# Designing a minibinder against a Streptomyces DUF7638 domain-containing protein

Target sequence: MIGNRITSRKADGIRIPGTWRHAFIRNGGTFFLTDLVIYADGLIDCWGLVTVDEFEQKLRSGWVATDLPEGAEASAHDLASWKFSEPRTWLTPELLLAEVRDTIDQLNGRPDSTARCLAAVDVFLVDRTEDNRAAVHAAYLAIAKTQRRYALGDMDRKDWPDFERAG

Starting binder, 70 residues: QSEEFEFRFGDDDDDDDFDDEELEEMAEEILDAIAKDFGLDEEQREELSELIMSIMKMFKTSFTITIKKQ

This is the structural model for those sequences.
Amino acid sequence: MIGNRITSRKADGIRIPGTWRHAFIRNGGTFFLTDLVIYADGLIDCWGLVTVDEFEQKLRSGWVATDLPEGAEASAHDLASWKFSEPRTWLTPELLLAEVRDTIDQLNGRPDSTARCLAAVDVFLVDRTEDNRAAVHAAYLAIAKTQRRYALGDMDRKDWPDFERAG
Amino acid sequence: QSEEFEFRFGDDDDDDDFDDEELEEMAEEILDAIAKDFGLDEEQREELSELIMSIMKMFKTSFTITIKKQ
Repeated sequence: MIGNRITSRKADGIRIPGTWRHAFIRNGGTFFLTDLVIYADGLIDCWGLVTVDEFEQKLRSGWVATDLPEGAEASAHDLASWKFSEPRTWLTPELLLAEVRDTIDQLNGRPDSTARCLAAVDVFLVDRTEDNRAAVHAAYLAIAKTQRRYALGDMDRKDWPDFERAG
Repeated sequence: QSEEFEFRFGDDDDDDDFDDEELEEMAEEILDAIAKDFGLDEEQREELSELIMSIMKMFKTSFTITIKKQ
């Protein structure tokens, strides 16, 4: 599934790799379930190419919607329309933005938020200062909430009590 | 022509997220129900599968799907 969402665009004769996911765009009282394309150069196509800062503003205004009201209707091109009842979501603007930033890092072969958190844990396990503990806590909170349950894979959370209690 | 299908996920006593395998199985059940009453080509089925999985990953919700056929 994840590997099937690869795409690219051409800019000035250069192929820029990207990946896509679905997102909701709110236009007045109408929602659209559409493609959100995230590119390695940090641009996002959400009915037009924008920077990460511009994308953050679209999230803040609710134009890129992460929540749906009761009875919301959304269309997906000419294929389908949805009507939602009792929608409850884990997604927030902050979590979607974090996912976008992680995707850009991944596309560039850079460590993402999970990798940065694991690196911070490694440092803390070698040198158990309060500064290093705080760094683990901050790195953990930077992981998108939907990814946190998988972030520390083989590490049991009960073997990790000091990080959880620091919050 | 259009057909409506109603589905519900995440009942009141549901306390956990579904893993990707569980979500794929649920999406296939929805698509099988749609396909029995409404012709879908392979491209439409793939697109609907992606849409359904995306919705289930973002929300606990009931929904009605209306499929548009040319």

The site on the target, a DUF7638 domain-containing protein from an unclassified Streptomyces, was a largely hydrophobic face formed by His22, Phe24, Leu33, Leu79, Trp82 and Phe84, beside a loop bearing Arg88, Thr89 and Trp90. The binder laid helix 2 across this face and paired strand 2 with the target backbone from Leu79 to Ser85.

All structures and outcomes here came from computational prediction, and none was measured. Each variant was built on and compared with the parent, meaning the best design up to that point.

## 1. S62N + I65K

In binder strand 2, Ser62 paired with the backbone of target Ser85, and Ile65 rested on target Trp82. The changes were predicted to weaken binding greatly. No reliable pose emerged, so new contacts could not be read. A charge against the tryptophan was a plausible cause, though Asn62 may have contributed.

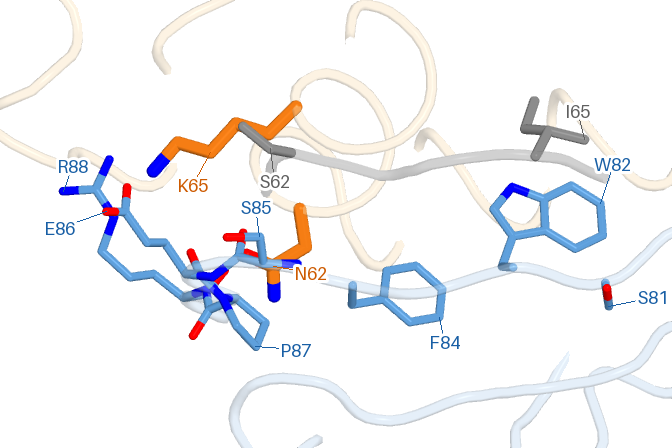
S62N + I65K laid onto the parent's pose, with old side chains gray, new ones orange, and target residues including Trp82 and Ser85 blue. Dashes in these pictures mark polar contacts in a single prediction; the discussion ignores those that don't recur across predictions.

## 2. F18Y + L48I + T66N

Binder loop residue Phe18 grazed target Arg149, Leu48 in helix 2 touched target Leu79, and Thr66 in strand 2 paired with target Ser81. Modelled binding paralleled the parent's, and the changes were dropped. Tyr18 made no lasting contact, while Ile48 and Asn66 kept the old ones, probably because isoleucine is similarly hydrophobic and backbone pairing needs no particular side chain.

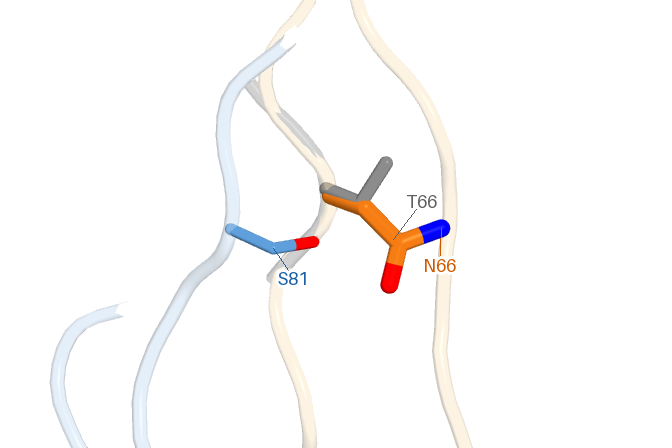
T66N beside target Ser81.

## 3. D17Y + F59Y + K60I

In the binder's loops, Asp17 formed a salt bridge with target Arg149, Phe59 lay among target Phe24, Asp67, Leu68, Pro87 and Thr89, and Lys60 met target Arg88 and Trp90. The prediction was a probable impairment. Tyr17 traded the salt bridge for packing, and Ile60 kept the backbone bond to Arg88. Tyr59 hydrogen-bonded to the backbone of target Thr66 but left Asp67 and Pro87. The new contacts apparently did not repay those lost.

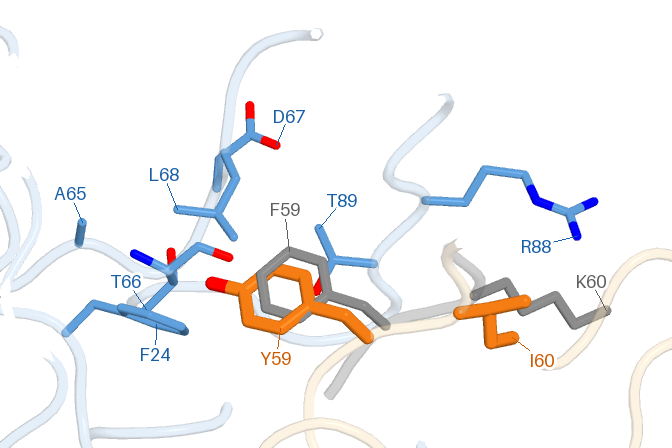
F59Y + K60I with target Phe24, Thr66, Leu68 and Arg88.

## 4. D16E + S62T + K68L

Binder loop residue Asp16 had no stable partner, while Ser62 and Lys68, at either end of strand 2, paired with target Ser85 and Leu79. The changes were computed to stabilize binding, and this variant became the parent. Glu16 and Thr62 behaved like their predecessors, but binder Leu68 added packing against target Asp78, Leu79 and Ala80. That nonpolar contact was the likeliest explanation, although it was not tested alone.

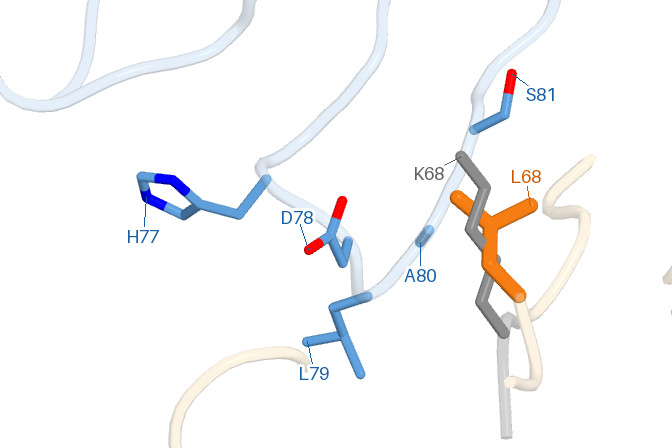
K68L with target Asp78, Leu79 and Ala80.

## 5. D12L + F18Y

In the binder's acidic loop, Asp12 formed a salt bridge with target Arg88, and Phe18 had no persistent contact. The changes left predicted binding about the same and were not kept. Neither new residue engaged the target, suggesting that this salt bridge contributed little.

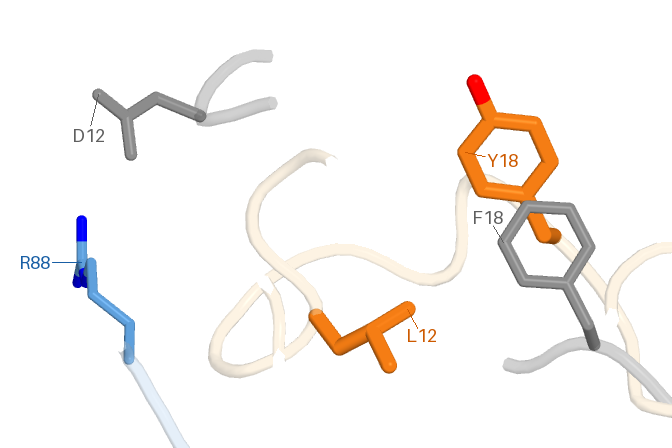
D12L + F18Y with target Arg88.

## 6. D17P + L51H + F59M

Binder Asp17 brushed target Trp90 and Tyr150, Leu51 in helix 2 lay against target His22, Leu33, Ala76 and Trp82, and Phe59 occupied the pocket by target Phe24 and Leu68. The variant outperformed the parent in predicted binding and replaced it.

Pro17 settled against Trp90, His51 kept the leucine's contacts except Trp82, and Met59 touched target Phe24, Leu68, Phe84 and Thr89. Binder Met58 moved its backbone hydrogen bond from Thr89 to Trp90. Flexible methionine may have fitted the pocket better, and proline may have steadied its loop, but their shares could not be separated.

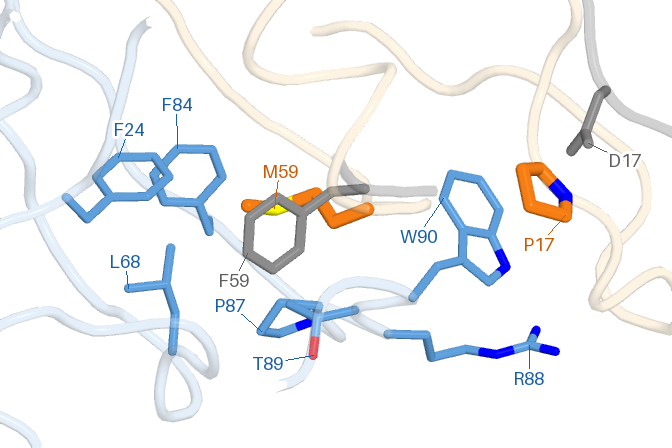
D17P + F59M with target Phe24, Leu68, Phe84 and Trp90.

## 7. P17L + F18V + F63I

Binder Pro17 and Phe18 both leaned on target Trp90, and Phe63 in strand 2 touched target Trp82 and Phe84. Modelling indicated a probable impairment. Ile63 kept both partners, but Leu17 and Val18 lost hold of the target. Uncovering Trp90 or losing the ring at position 63 could have been responsible.

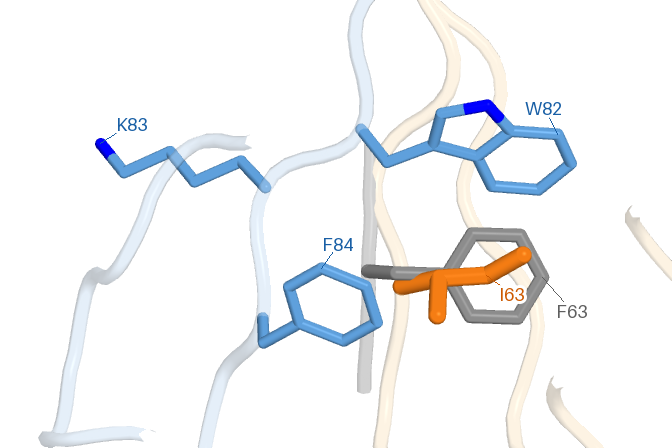
F63I with target Trp82, Lys83 and Phe84.

## 8. Q44W + T61F

Gln44 in binder helix 2 touched target Leu79. Binder loop residue Thr61 sat against target Phe84 and Pro87 and hydrogen-bonded to the Ser85 backbone. The pair was computed to destabilize binding. Trp44 added contact with target Asp78, while Phe61 kept the packing but had no hydroxyl for the hydrogen bond. That loss, or the added bulk, may have caused the decline.

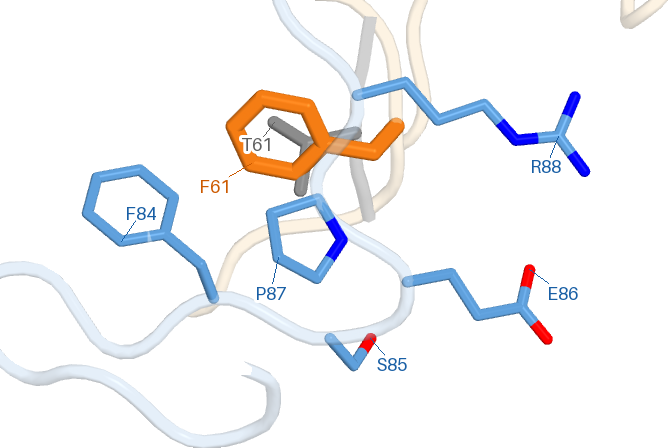
T61F with target Phe84, Ser85 and Pro87.

## 9. P17L + H51G

Binder Pro17 touched target Trp90, and His51 covered target His22, Leu33 and Ala76. The changes weakened predicted binding. Leu17 still reached Trp90 this time, but Gly51 made only glancing contacts, and binder Leu48 left target Leu79. Glycine probably opened a gap and may have loosened the helix.

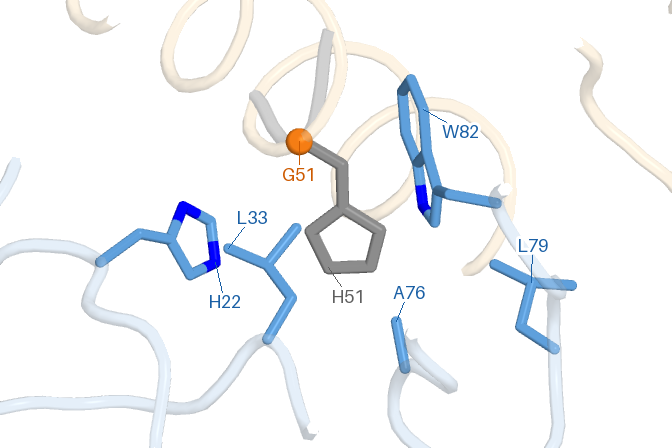
H51G with target His22, Leu33, Ala76 and Trp82.

## 10. D15M + M58I + M59W

Binder loop residue Asp15 formed a salt bridge with target Arg88 and a backbone hydrogen bond to Trp90. Met58, ending helix 2, touched target Phe24 and bonded to the Trp90 and Leu91 backbone, while Met59 filled the neighbouring pocket. The variant underperformed the parent in modelled binding. Met15 lost both polar links, Ile58 lost Phe24 and bonded to target Thr89 instead, and Trp59 missed target Phe84. Any of these losses could have mattered.

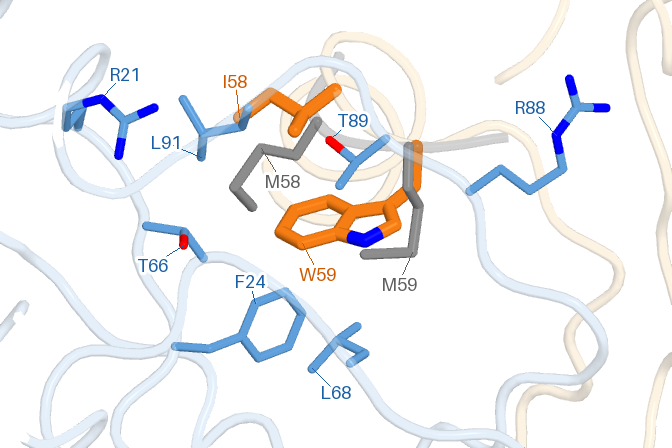
M58I + M59W with target Phe24, Leu68, Thr89 and Leu91.

## 11. L48V + M59F + I65V

Binder Leu48 touched target Leu79, Met59 reached target Phe84 within its pocket, and Ile65 lay on target Trp82. A large impairment was predicted. Both valines kept their partners, Phe59 missed Phe84, and binder Ile55 left target Phe24. Smaller side chains perhaps packed less snugly, but the contacts did not fully explain so large a drop.

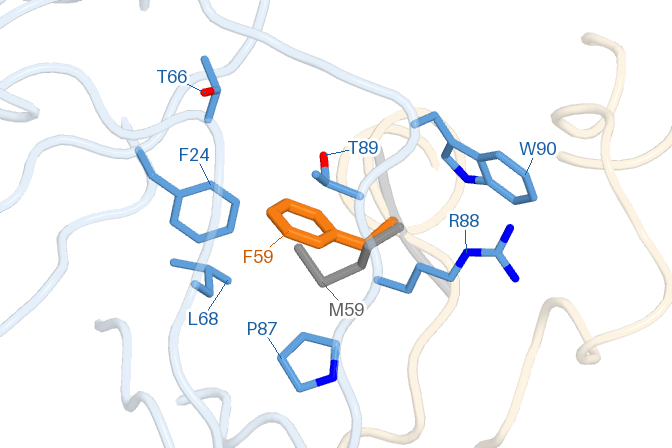
M59F with target Phe24, Leu68, Thr89 and Trp90.

## 12. F63I + I65A

Binder Phe63 and Ile65 both lay on target Trp82, with Phe63 also reaching Phe84. The computed effect on binding was strongly destabilizing. Ile63 and Ala65 retained those partners but probably covered them less fully. F63I had also appeared in the milder decline of variant 7, which cast suspicion on Ala65 or on the combination.

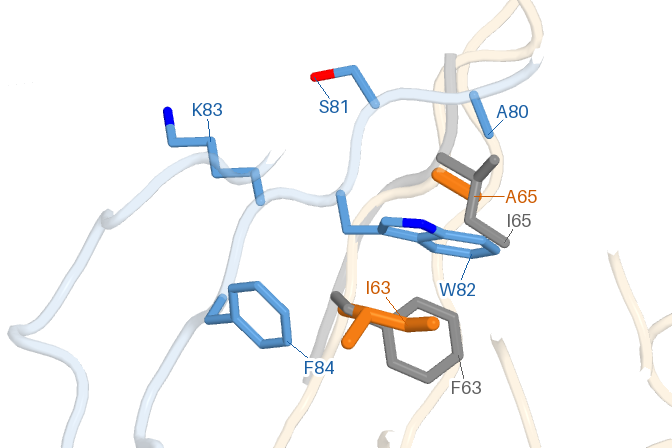
F63I + I65A along the target strand from Ala80 to Phe84.

## 13. E16M + P17M + L48H

Binder Glu16 skimmed target Trp90, Pro17 rested on it, and Leu48 touched target Leu79. The changes were expected to weaken binding. The pose shifted: Met16 took over Trp90 as Met17 disengaged, and His48 stayed on Leu79 while binder Gln44 left it. Polar histidine may have suited that leucine poorly, or the loop may have missed its proline.

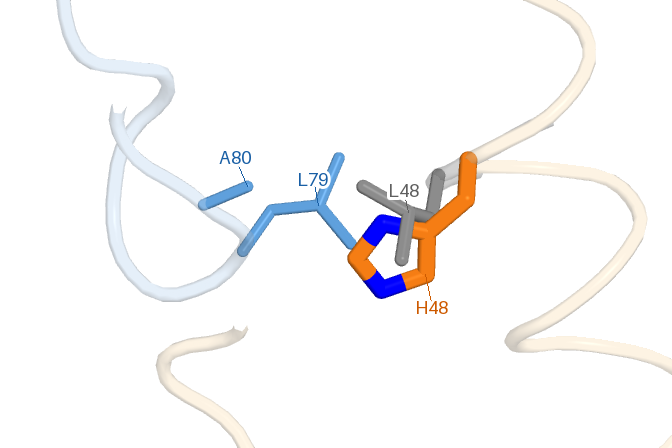
L48H with target Leu79 and Ala80.

## 14. M53K + M56F

In binder helix 2, Met53 had no consistent target contact, and Met56 only grazed target Trp90. Predicted binding surpassed the parent's, and both changes were carried forward. Lys53 stayed off the target, Phe56 lightly brushed target Trp82 and Trp90, and binder Ile65 gained target Ala80, while a few other contacts disappeared. These shifts did not clearly explain the gain, which may have come from the binder's own packing.

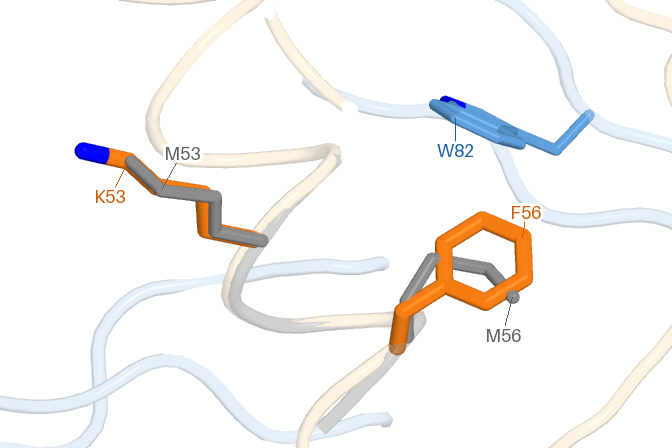
M53K + M56F with target Trp82.

## 15. R8E + D15F + I52M

Binder loop residue Arg8 just reached target Glu86, Asp15 held target Arg88 and Trp90, and Ile52 in helix 2 touched target Trp82. Modelling pointed to a probable impairment. Glu8 made no stable contact, Met52 kept Trp82, and Phe15 lay along Arg88 to Trp90. Its packing apparently could not replace the aspartate's polar bonds, though the charge reversal near Glu86 may also have hurt.

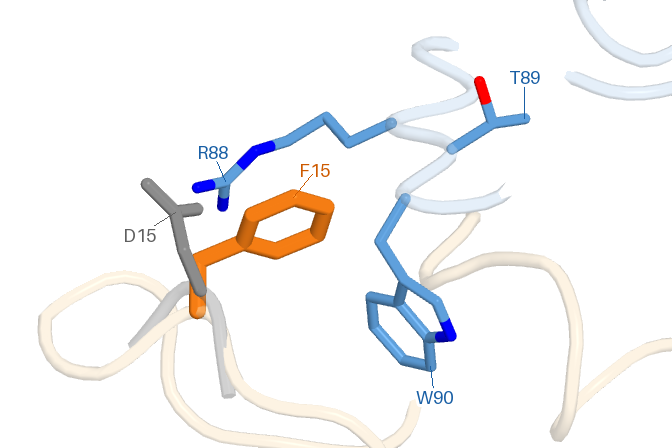
D15F with target Arg88, Thr89 and Trp90.

## 16. D14A + D15E

Binder Asp14 had no regular partner, whereas Asp15 bonded to target Arg88 and Trp90. The changes were predicted to destabilize binding. Both new residues merely grazed Trp90, and binder Phe18 lost it, although binder Asp12 picked up a salt bridge to Arg88. Since glutamate kept the charge, side-chain length probably mattered at position 15.

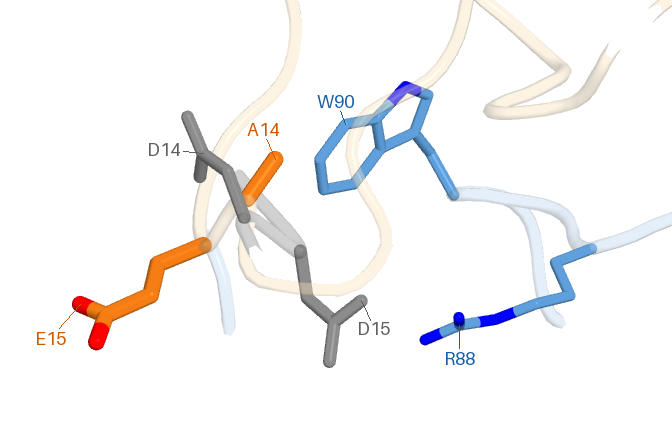
D14A + D15E with target Arg88 and Trp90.

## 17. Q44R + K57R + I67V

Binder Gln44 touched target Leu79, Lys57 in helix 2 brushed target Trp90, and Ile67 in strand 2 skimmed target Leu79 and Ala80. Computed binding was essentially unchanged, so the parent stayed. Arg44 added a hydrogen bond to the backbone of target Asp78, while Arg57 and Val67 remained marginal. The bond may have been too exposed to help, or offset by losses elsewhere.

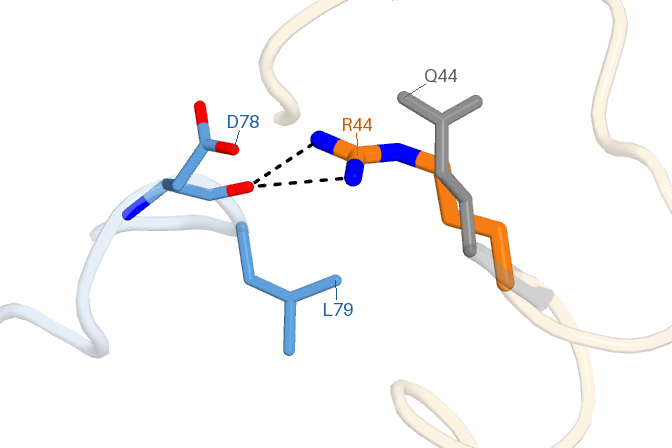
Q44R with target Asp78 and Leu79.

## 18. D15T + P17Q + M59S

Binder Asp15 bonded to target Arg88 and Trp90, Pro17 lay on Trp90, and Met59 filled its pocket. The variant fell short of the parent in predicted binding. Gln17 kept Trp90, but Thr15 lost both bonds. Ser59 hydrogen-bonded to target Thr89 while giving up target Phe24, Leu68 and Phe84, probably being too small and polar for that pocket.

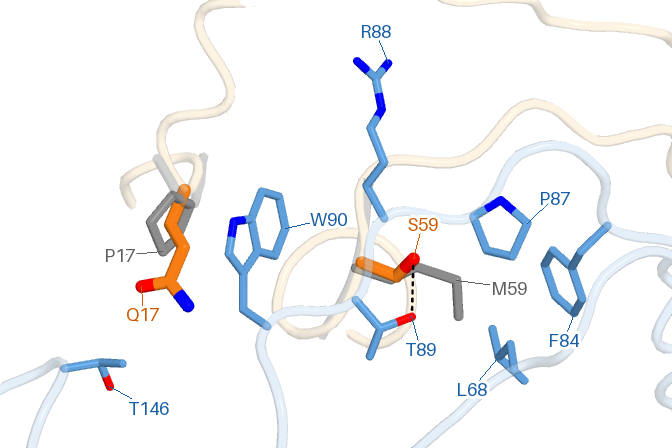
P17Q + M59S with target Leu68, Phe84, Thr89 and Trp90.

## The resulting design

Variant 14 was the best overall, with far better predicted binding than the start and a confidently modelled interface. It carried D16E + D17P + L51H + M53K + M56F + F59M + S62T + K68L.

Final sequence: QSEEFEFRFGDDDDDEPFDDEELEEMAEEILDAIAKDFGLDEEQREELSEHIKSIFKMMKTTFTITILKQ

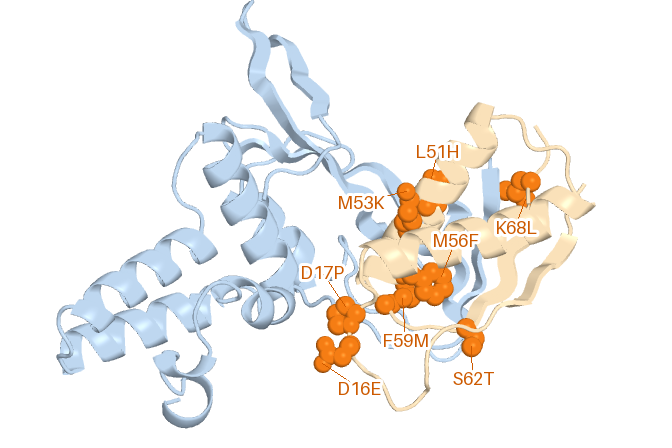
The final complex, with the target pale blue, the binder pale orange, and side chains that differ from the start as orange spheres.

## What this target wanted from a binder

Because changes always came in groups, preferences at single positions remained inferences. The predictions favored a binder strand paired with target Leu79 to Ser85, with large hydrophobic residues, Phe63 and Ile65, over target Trp82 and a leucine at binder position 68. All three large declines included a charged or smaller replacement for Ile65.

Along helix 2 and the following loop, they favored leucine or isoleucine at 48, histidine over glycine at 51, and flexible methionines at 58 and 59 against target Phe24. Lys53 with Phe56 helped despite little direct contact. Binder Glu50, Ser54 and Ile55 also carried the interface but were never varied.

Against target Arg88 and Trp90, the predictions favored binder Asp15 and Pro17, and every variant replacing either fared worse. They also argued against aromatic residues or serine at 59, histidine at 48 and phenylalanine at 61, and more broadly against trading the polar bonds at positions 15 and 61 for hydrophobic bulk.